The starting design is a 73-residue helical minibinder set against an ATPase from Chitinophagaceae, possibly a single domain of that protein.

Target: MKHNTQLKIALGVASVHTETSMWRYKAPKGEQGTQIDLLIDRQDLCINICEMKFSIDEFVISKSYATELENKLKVFRSNTGTRKTIFLTMVTTYGVKSIKNYPGLIQQEVKMDALFK

Starting design: QKLEFSFDVDPDSPEGQEAFRLFILMILDNPDFLERFRELRRALRNESRATLFLRFFQRNEEDFAEFFERFVQ

Predicted complex (target, then binder):
């Protein structure tokens, strides 16, 4: 990713040195693999793990999706061994409905409009 | 040959979610795409964000297909 300036501004890390990539874990047969849509590795000892979801309204996080996100974080930590602070970040069309109900899971959000200022 | 993008994408489908993901990644990857989206938004300023995304996808089908080929799992 060459041009992530708008995302970094929206996240408040425009002045932080970052490297961006995607991350994929291929699980053993019979288990679901996982993928991180966008990973922002920051030199301030933090990582933003970005999940992108489309919705015609505010995005609703179902119980099953919350469990999926928790598993994704667990797999990421165990496979990378990272000790950096992880900020799970939702990138959505209109925002996440009742995002304050997920403070232990979702640390940041970016609405689509923020990327096009 | 798992994903062939149709420009008649249902946004509530898994294909629609994949299209949105790739749309965001395209915009973040290339300032040309970002500027094309800004131009479309100005031209269609009363359209919903969902409609703008779908229209952008439709209007840039060759570039989107090309990016998807590089991004395919």
């Amino acid at each position: 990713m060459k041009h992530n300036t708008q995302l970094k501004i929206a996240l408040g890390v425009a002045s932080v040195h970052t490297e961006t990539s995607m991350w994929r874990y291929k699980a053993p047969k019979g288990e679901q693999g996982t993928q991180i849509d966008l990973l922002i590795d920051r030199q301030d000892l933090c990582i933003n793990i970005c999940e992108m979801k489309f919705s015609i309204d505010e995005f609703v996080i179902s119980k099953s999706y919350a469990t999926e996100l928790e598993n994704k974080l667990k797999v990421f930590r165990s496979n990378t061994g990272t000790r950096k602070t992880i900020f799970l970040t939702m990138v959505t069309t209109y925002g996440v409905k009742s995002i304050k109900n997920y403070p232990g899971l979702i640390q940041q959000e970016v609405k689509m409009d923020a990327l096009f200022k | 040959q798992k994903l062939e993008f149709s420009f008649d994408v249902d946004p509530d489908s898994p294909e629609g979610q994949e299209a949105f993901r790739l749309f965001i990644l395209m915009i973040l990857d290339n300032p040309d795409f970002l500027e094309r989206f800004r131009e479309l938004r100005r031209a269609l300023r009363n359209e919903s964000r969902a409609t703008l995304f779908l229209r952008f996808f439709q209007r840039n089908e060759e570039d989107f297909a090309e990016f998807f080929e590089r991004f395919v799992q």

The binder's first helix lays Phe20, Ile24 and Leu25 against target Met52, while Arg21 pairs with target Asp37. Its second helix meets target Phe116, and its third meets target Phe54 and Tyr94. All structures and binding effects described here come from prediction, not from measurement. Each candidate carries mutations in the binder and is compared with the parent sequence, the best design up to that point.

What follows from Arg21 to His with Asn30 to Gln? Arg21 forms a salt bridge with target Asp37, and Asn30, in a loop, grazes target His3. The candidate is predicted to bind much more weakly and is dropped. No reliable pose emerges. Histidine is shorter and mostly uncharged, so a lost salt bridge is a plausible cause.

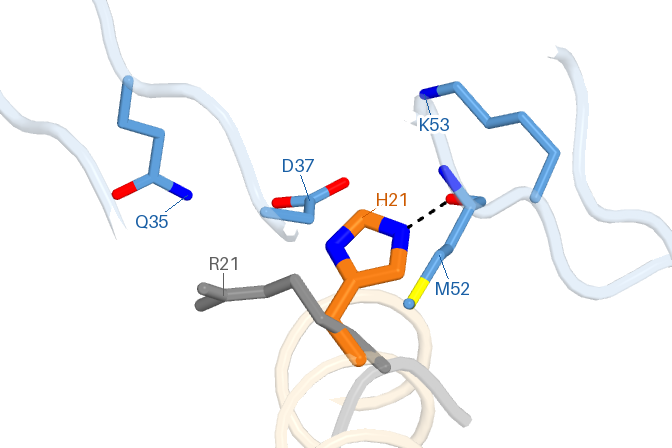
Arg21 to His near target Asp37 and Met52, with the old side chain gray, the new one orange and target residues blue. Here and below, any dashes link polar atoms that lie close in one sampled model; the text follows the consensus of the predictions, so the two can differ.

How does Leu28 to Ile fare with Gln73 to Lys? Leu28 ends the first helix against target Leu7, and Gln73 brushes target Arg24. Predicted binding is essentially unchanged, so the parent sequence stays. Ile28 touches target Leu7 and Leu38, apparently an even hydrophobic exchange, while Lys73 finds no lasting partner.

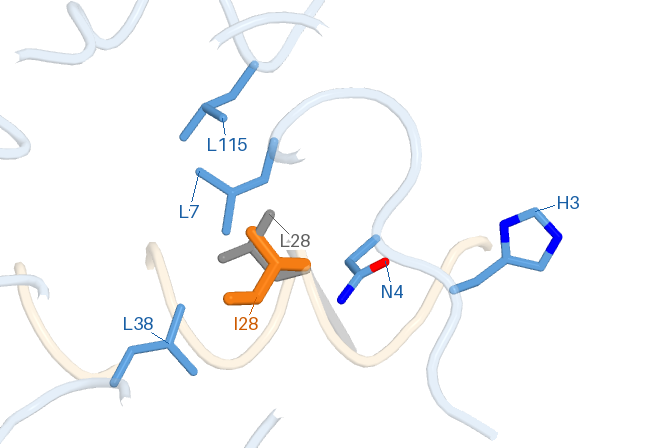
Leu28 to Ile near target Leu7 and Leu38.

What of Ile27 to Phe, Asp29 to Asn and Phe53 to Ile? Ile27 rests on target Phe116, Asp29 skims the target's N-terminus, and Phe53 lies against target Phe54. The calculation strongly disfavors the set, which is discarded. With no trustworthy pose, added bulk, lost charge and a lost ring cannot be told apart as causes.

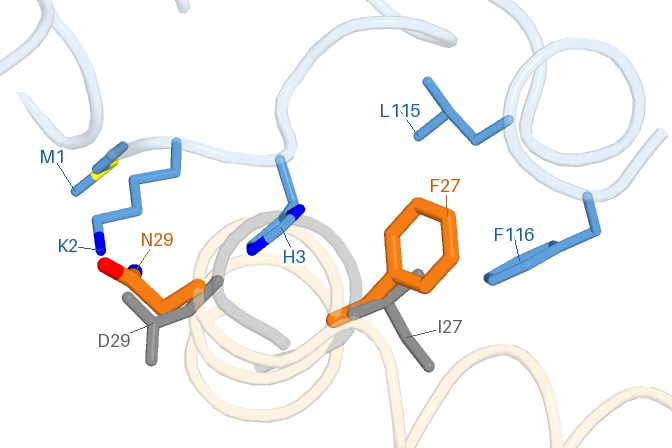
Ile27 to Phe and Asp29 to Asn near target Met1, His3 and Phe116.

What happens with Leu34 to Arg and Arg49 to Asp? Leu34, in the second helix, touches target Phe116. Arg49, in the third, contacts target Tyr94 and Met112 and forms a salt bridge with target Asp113. The pair is predicted to stabilize the complex greatly and enters the parent sequence.

Arg34 still lies on target Phe116. Asp49 keeps the backbone hydrogen bond to target Tyr94 but brings a like charge near target Asp113, which now pairs with binder Arg41. Binder Arg38 also settles against target Phe116, and Ala50 against target Tyr94. The gain may come from this rearrangement, and neither mutation can be credited alone.

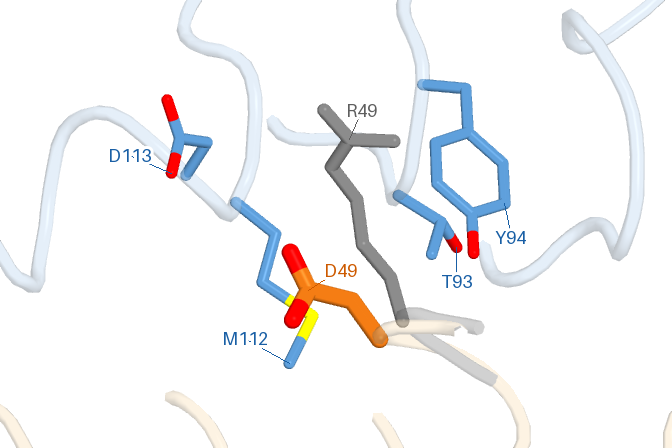
Arg49 to Asp near target Tyr94, Met112 and Asp113.

Where do Arg21 to Lys, Arg34 to Gln and Arg41 to Phe lead? These arginines meet target Asp37, Phe116 and Asp113, respectively. The candidate is predicted to bind more weakly and is set aside. Lys21 preserves its salt bridge, but Gln34 leaves target Phe116 and Phe41 has no steady partner, suggesting that the cost lies in the second helix.

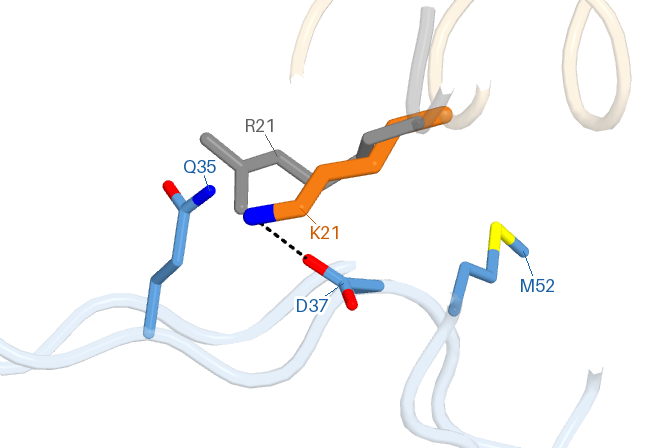
Arg21 to Lys near target Asp37 and Met52.

What if Arg21 to Lys comes with Ala50 to Ile? Arg21 pairs with target Asp37, while Ala50 nestles among target Phe54, Ile56 and Tyr94. The calculation disfavors this heavily, and the parent sequence stands. Lys21 again keeps the salt bridge, but position 50 loses its backbone hydrogen bond to target Tyr94. A larger, branched side chain may hold the backbone too far away.

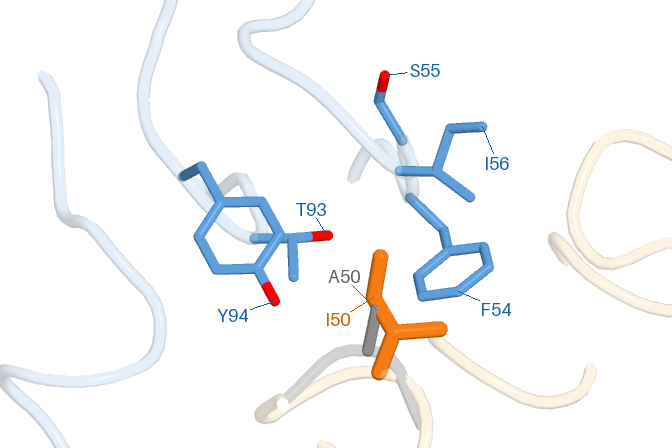
Ala50 to Ile near target Phe54, Ile56 and Tyr94.

How do Arg38 to Leu, Phe53 to Met and Gln73 to Leu compare? Arg38 lies on target Phe116 and hydrogen-bonds to its backbone, Phe53 meets target Phe54, and Gln73 hardly reaches the target. The calculation finds little difference, and nothing is adopted. Leu38 and Met53 keep their hydrophobic contacts, and Leu73 makes none that lasts. Packing may matter more at position 38 than the hydrogen bond.

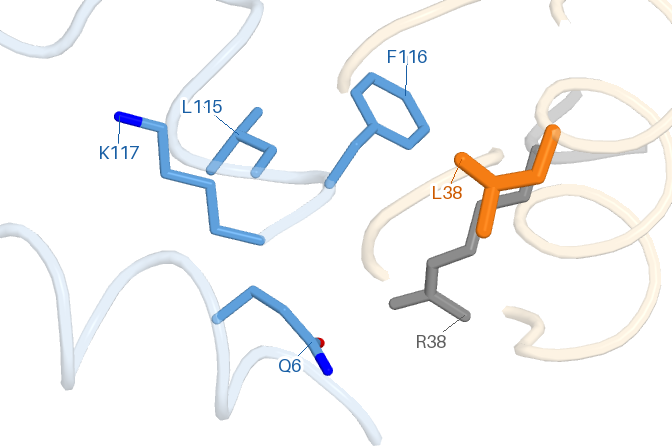
Arg38 to Leu near target Phe116 and Lys117.

What comes of Leu25 to Phe with Phe53 to Tyr? Leu25 touches target Met52, and Phe53 touches target Phe54. The pair is predicted to destabilize the complex and is not kept. Phe25 adds target Met22 and Asp37, and Tyr53 keeps its partner, but binder Phe23 loses target Phe116. That shift or the new hydroxyl could be costly, though the contacts do not settle it.

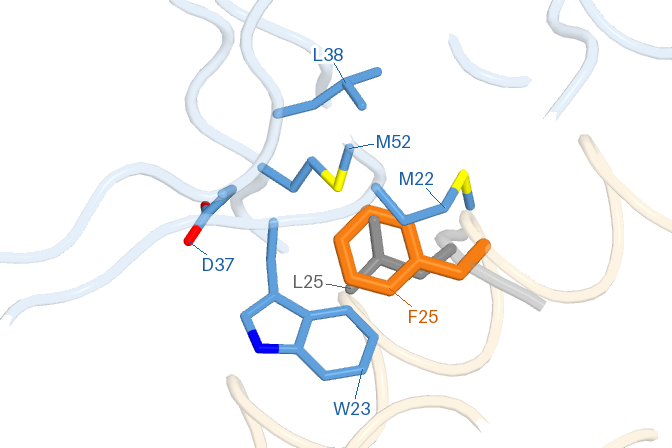
Leu25 to Phe near target Met22, Asp37 and Met52.

And Leu25 to Trp with Leu28 to Ser? The leucines rest on target Met52 and Leu7, respectively. Predicted binding stays about level, leaving the parent sequence in place. Trp25 extends to target Lys2, Met22 and Leu38, while Ser28 hydrogen-bonds to the backbone of target Asn4, Gln6 and Leu7. These contacts may simply offset the lost leucine packing.

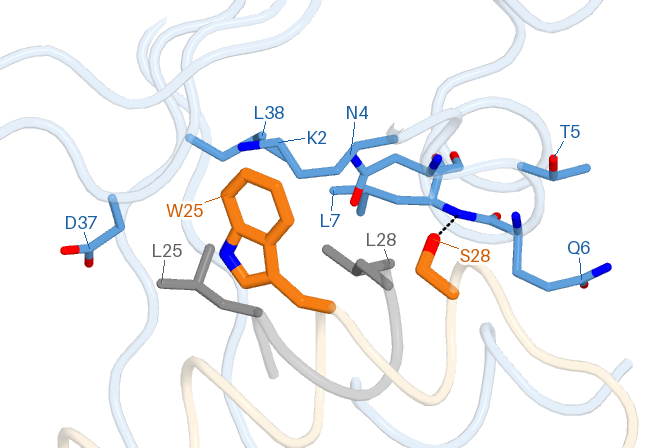
Leu25 to Trp and Leu28 to Ser near target Lys2, Asn4, Leu7 and Leu38.

What is the effect of Arg21 to Gln with Phe23 to Met? Arg21 pairs with target Asp37, and Phe23 spans target Met112 and Phe116. Much weaker binding is predicted, and the candidate is dropped. Its placement is uncertain. Neutral glutamine cannot form the salt bridge, echoing the histidine case, although losing the ring may also contribute.

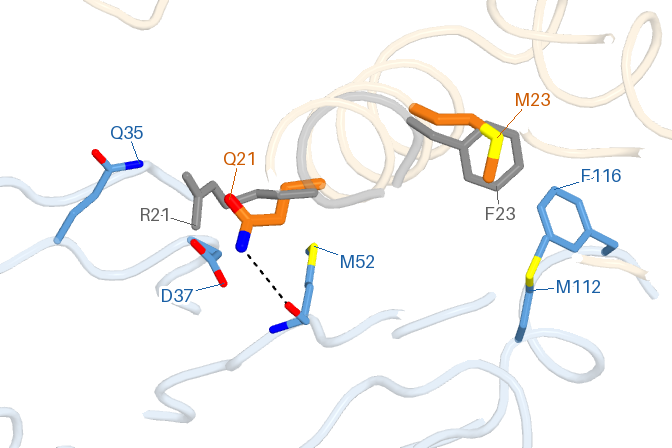
Arg21 to Gln and Phe23 to Met near target Asp37, Met112 and Phe116.

How does Arg38 to Trp do alongside Ala50 to Ile? Arg38 holds target Phe116, and Ala50 sits against target Phe54, Ile56 and Tyr94. The mutations are predicted to destabilize the complex severely and are discarded. Trp38 only grazes target Phe116, and Ile50 reaches target Thr93 but again lacks the backbone bond to target Tyr94. The repetition suggests that position 50 needs to stay small.

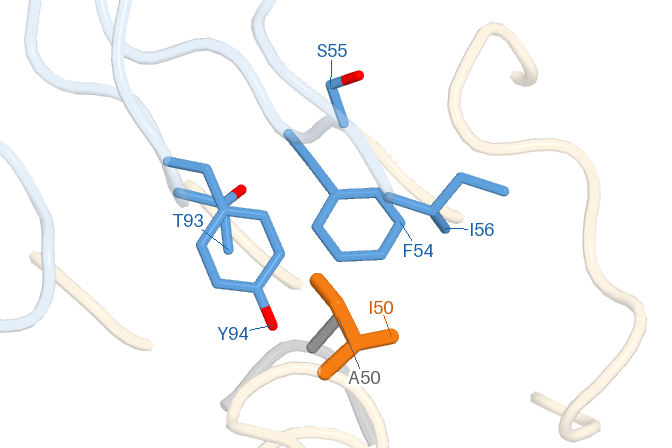
Ala50 to Ile near target Phe54, Thr93 and Tyr94.

What about Phe20 to Tyr with Phe53 to Lys? Phe20 fits among target Met52, Lys53, Phe54 and Thr92, and binder Phe53 also touches target Phe54. This candidate is strongly disfavored by the calculation and goes no further. No dependable pose is found. Both mutations bring polar groups to a largely hydrophobic patch, where shedding their water would probably be costly.

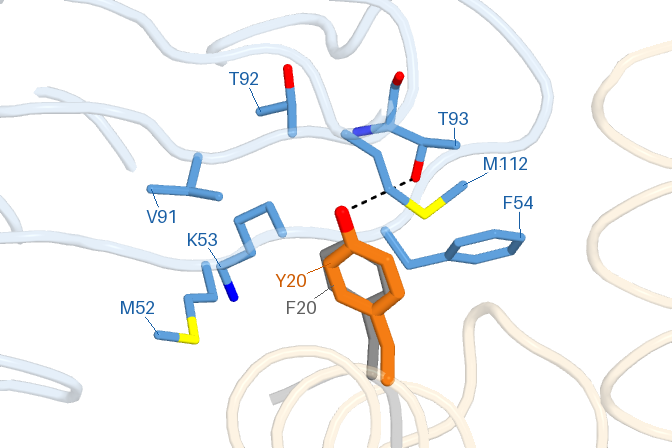
Phe20 to Tyr near target Met52, Lys53, Phe54 and Thr92.

What results from Gln17 to Met with Arg21 to His? Gln17, in the first helix, hydrogen-bonds to the backbone of target Phe54, and Arg21 pairs with target Asp37. The candidate is predicted to bind far more weakly, so the parent sequence remains. The model cannot place it with confidence. Two polar anchors are probably lost, but His21 has accompanied such a drop before, leaving the share of Met17 unknown.

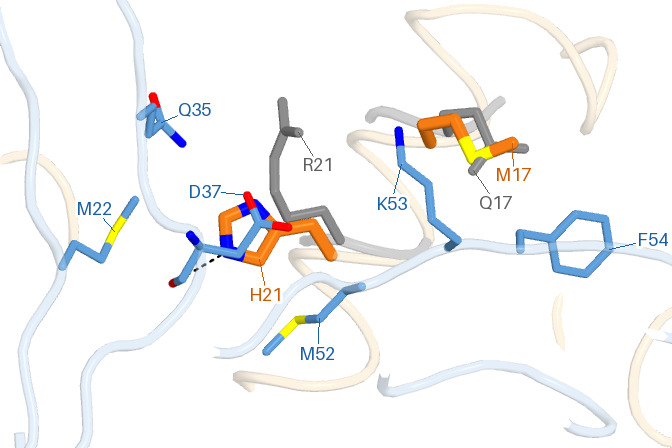
Gln17 to Met and Arg21 to His near target Asp37 and Phe54.

How do Pro11 to Ala and Arg59 to Glu fare? Pro11, in a loop, touches target Phe54, while Arg59, in the third helix, has no steady target contact. The candidate is predicted to bind more tightly and becomes the parent sequence. Ala11 keeps the same partner and Glu59 gains none, so the contacts do not explain the improvement.

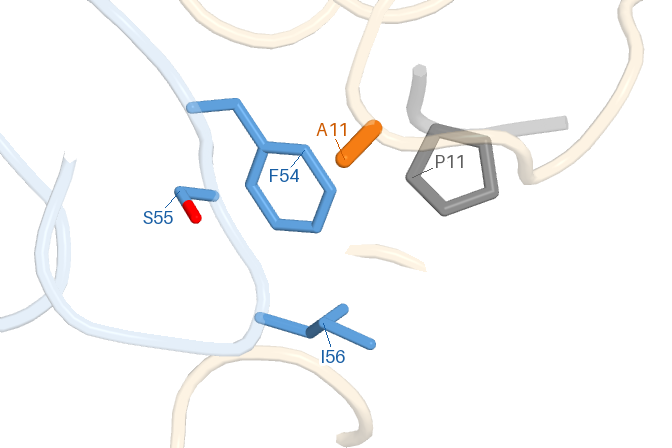
Pro11 to Ala near target Phe54 and Ile56.

What follows from Gln17 to Val, Asp29 to Ala and Arg34 to Asp? Gln17 bonds to the backbone of target Phe54, and Asp29 brushes target His3. Arg34 now touches target Gln6 and Phe116 and hydrogen-bonds to the backbone of target Leu115 and Lys117. The set is predicted to destabilize the complex greatly and is left behind. No convincing pose results. Valine lacks a polar side chain, and aspartate cannot replace arginine as a hydrogen-bond donor, so either could be responsible.

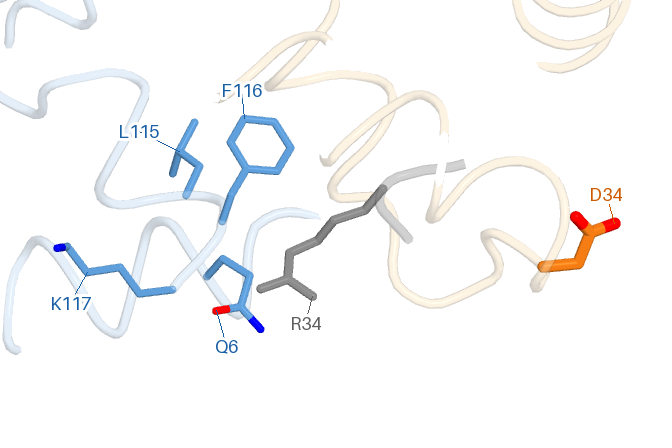
Arg34 to Asp, laid onto the parent sequence's pose, near target Leu115, Phe116 and Lys117.

What if Phe20 to Ile joins Arg41 to Tyr? Phe20 sits among target Met52, Lys53, Phe54 and Thr92, while Arg41 pairs with target Asp113 and touches target Phe116. The calculation disfavors them sharply, and neither is kept. The pose is unresolved. Isoleucine may fill the phenylalanine's site poorly, and tyrosine cannot supply the salt bridge.

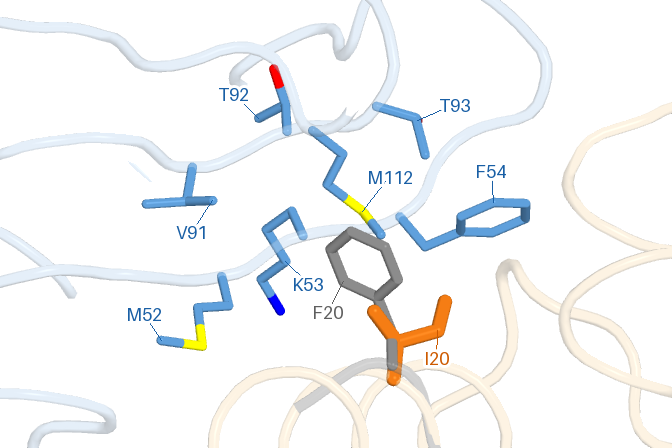
Phe20 to Ile near target Met52, Phe54 and Thr92.

Where do Leu28 to Ala and Arg34 to Met lead? Leu28 touches target Asn4 and Leu7, and Arg34 lies on target Gln6 and Phe116 while bonding to the nearby target backbone. Far weaker binding is predicted, and the parent sequence holds. Ala28 loses target Leu7 without the side-chain hydrogen bonds serine offered. Met34 keeps the packing but not the hydrogen bonds, and binder Arg38 loses its bond to target Phe116. Together these losses plausibly loosen this end of the interface.

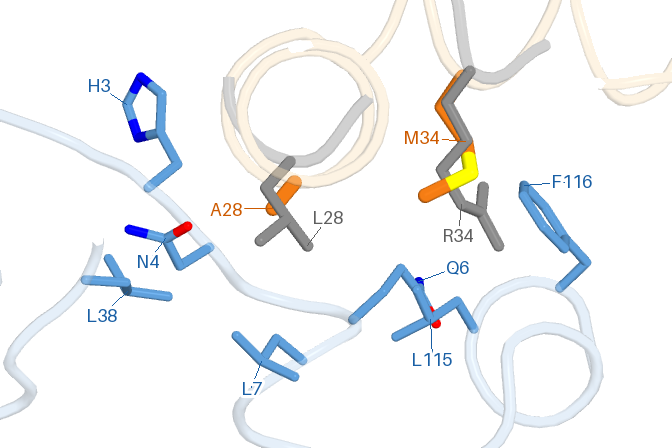
Leu28 to Ala and Arg34 to Met near target Asn4, Leu7 and Phe116.

What comes of Asp10 to Ser, Ile27 to Thr and Ala65 to Gln? Ile27 rests on target Phe116, while Asp10, in a loop, and Ala65, in the fourth helix, have no lasting target contacts. The calculation favors this candidate, and all three mutations are kept.

Thr27 stays on target Phe116, Ser10 skims target Ile56, and Gln65 remains without a partner. Binder Val9 replaces Ala11 against target Phe54, and Arg38 and Arg41 gain hydrogen bonds to the backbone of target Lys117 and Phe116, respectively. These indirect changes may explain the gain, which cannot be assigned to one mutation.

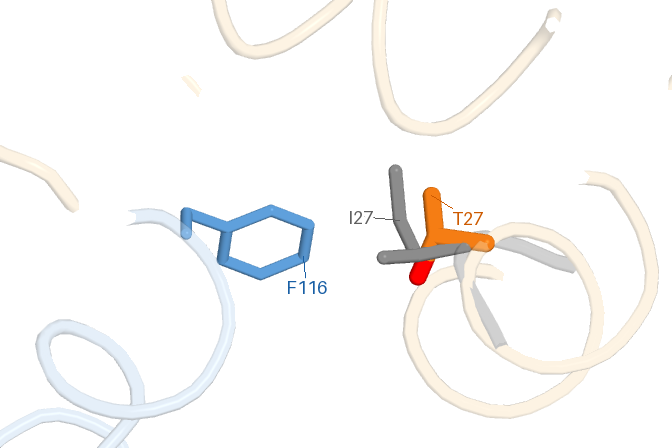
Ile27 to Thr beside target Phe116.

This candidate is the best overall, with a confidently modelled interface, and is predicted to bind much more tightly than the starting design. It carries Asp10 to Ser, Pro11 to Ala, Ile27 to Thr, Leu34 to Arg, Arg49 to Asp, Arg59 to Glu and Ala65 to Gln.

Final design: QKLEFSFDVSADSPEGQEAFRLFILMTLDNPDFRERFRELRRALRNESDATLFLRFFQENEEDFQEFFERFVQ

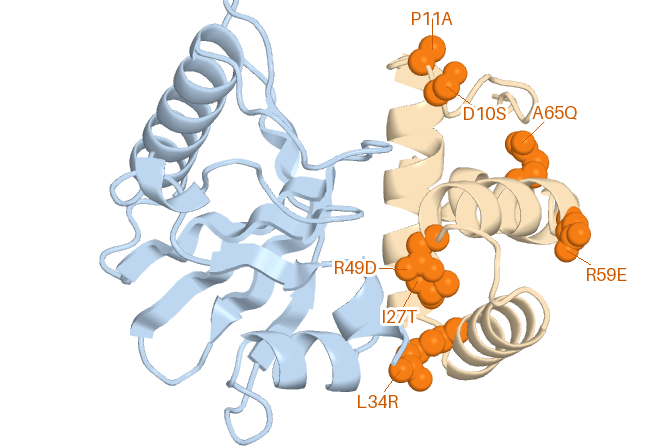
The final complex, with the target pale blue, the binder pale orange and side chains that differ from the start as orange spheres.

For this target, the predictions favor a hydrophobic center with polar anchors around it, though every inference rests on combined mutations. Binder Phe20, Ile24 and Leu25 cover target Met52, Phe23 and Phe37 meet target Met112 and Phe116, and Phe53 or a methionine in its place meets target Phe54. The favored anchors are Gln17 at the backbone of target Phe54, a positive charge at position 21 for target Asp37, Arg41 for target Asp113, and Arg34 reaching the target's C-terminal backbone. Asp49 and a small Ala50 suit the close approach to target Tyr94.

Binder positions 25, 28, 38 and 73 allow some variation. The predictions argue against neutralizing position 21, replacing Gln17, Phe20, Arg34 or Arg41, putting isoleucine at position 50, or bringing polar groups to position 53.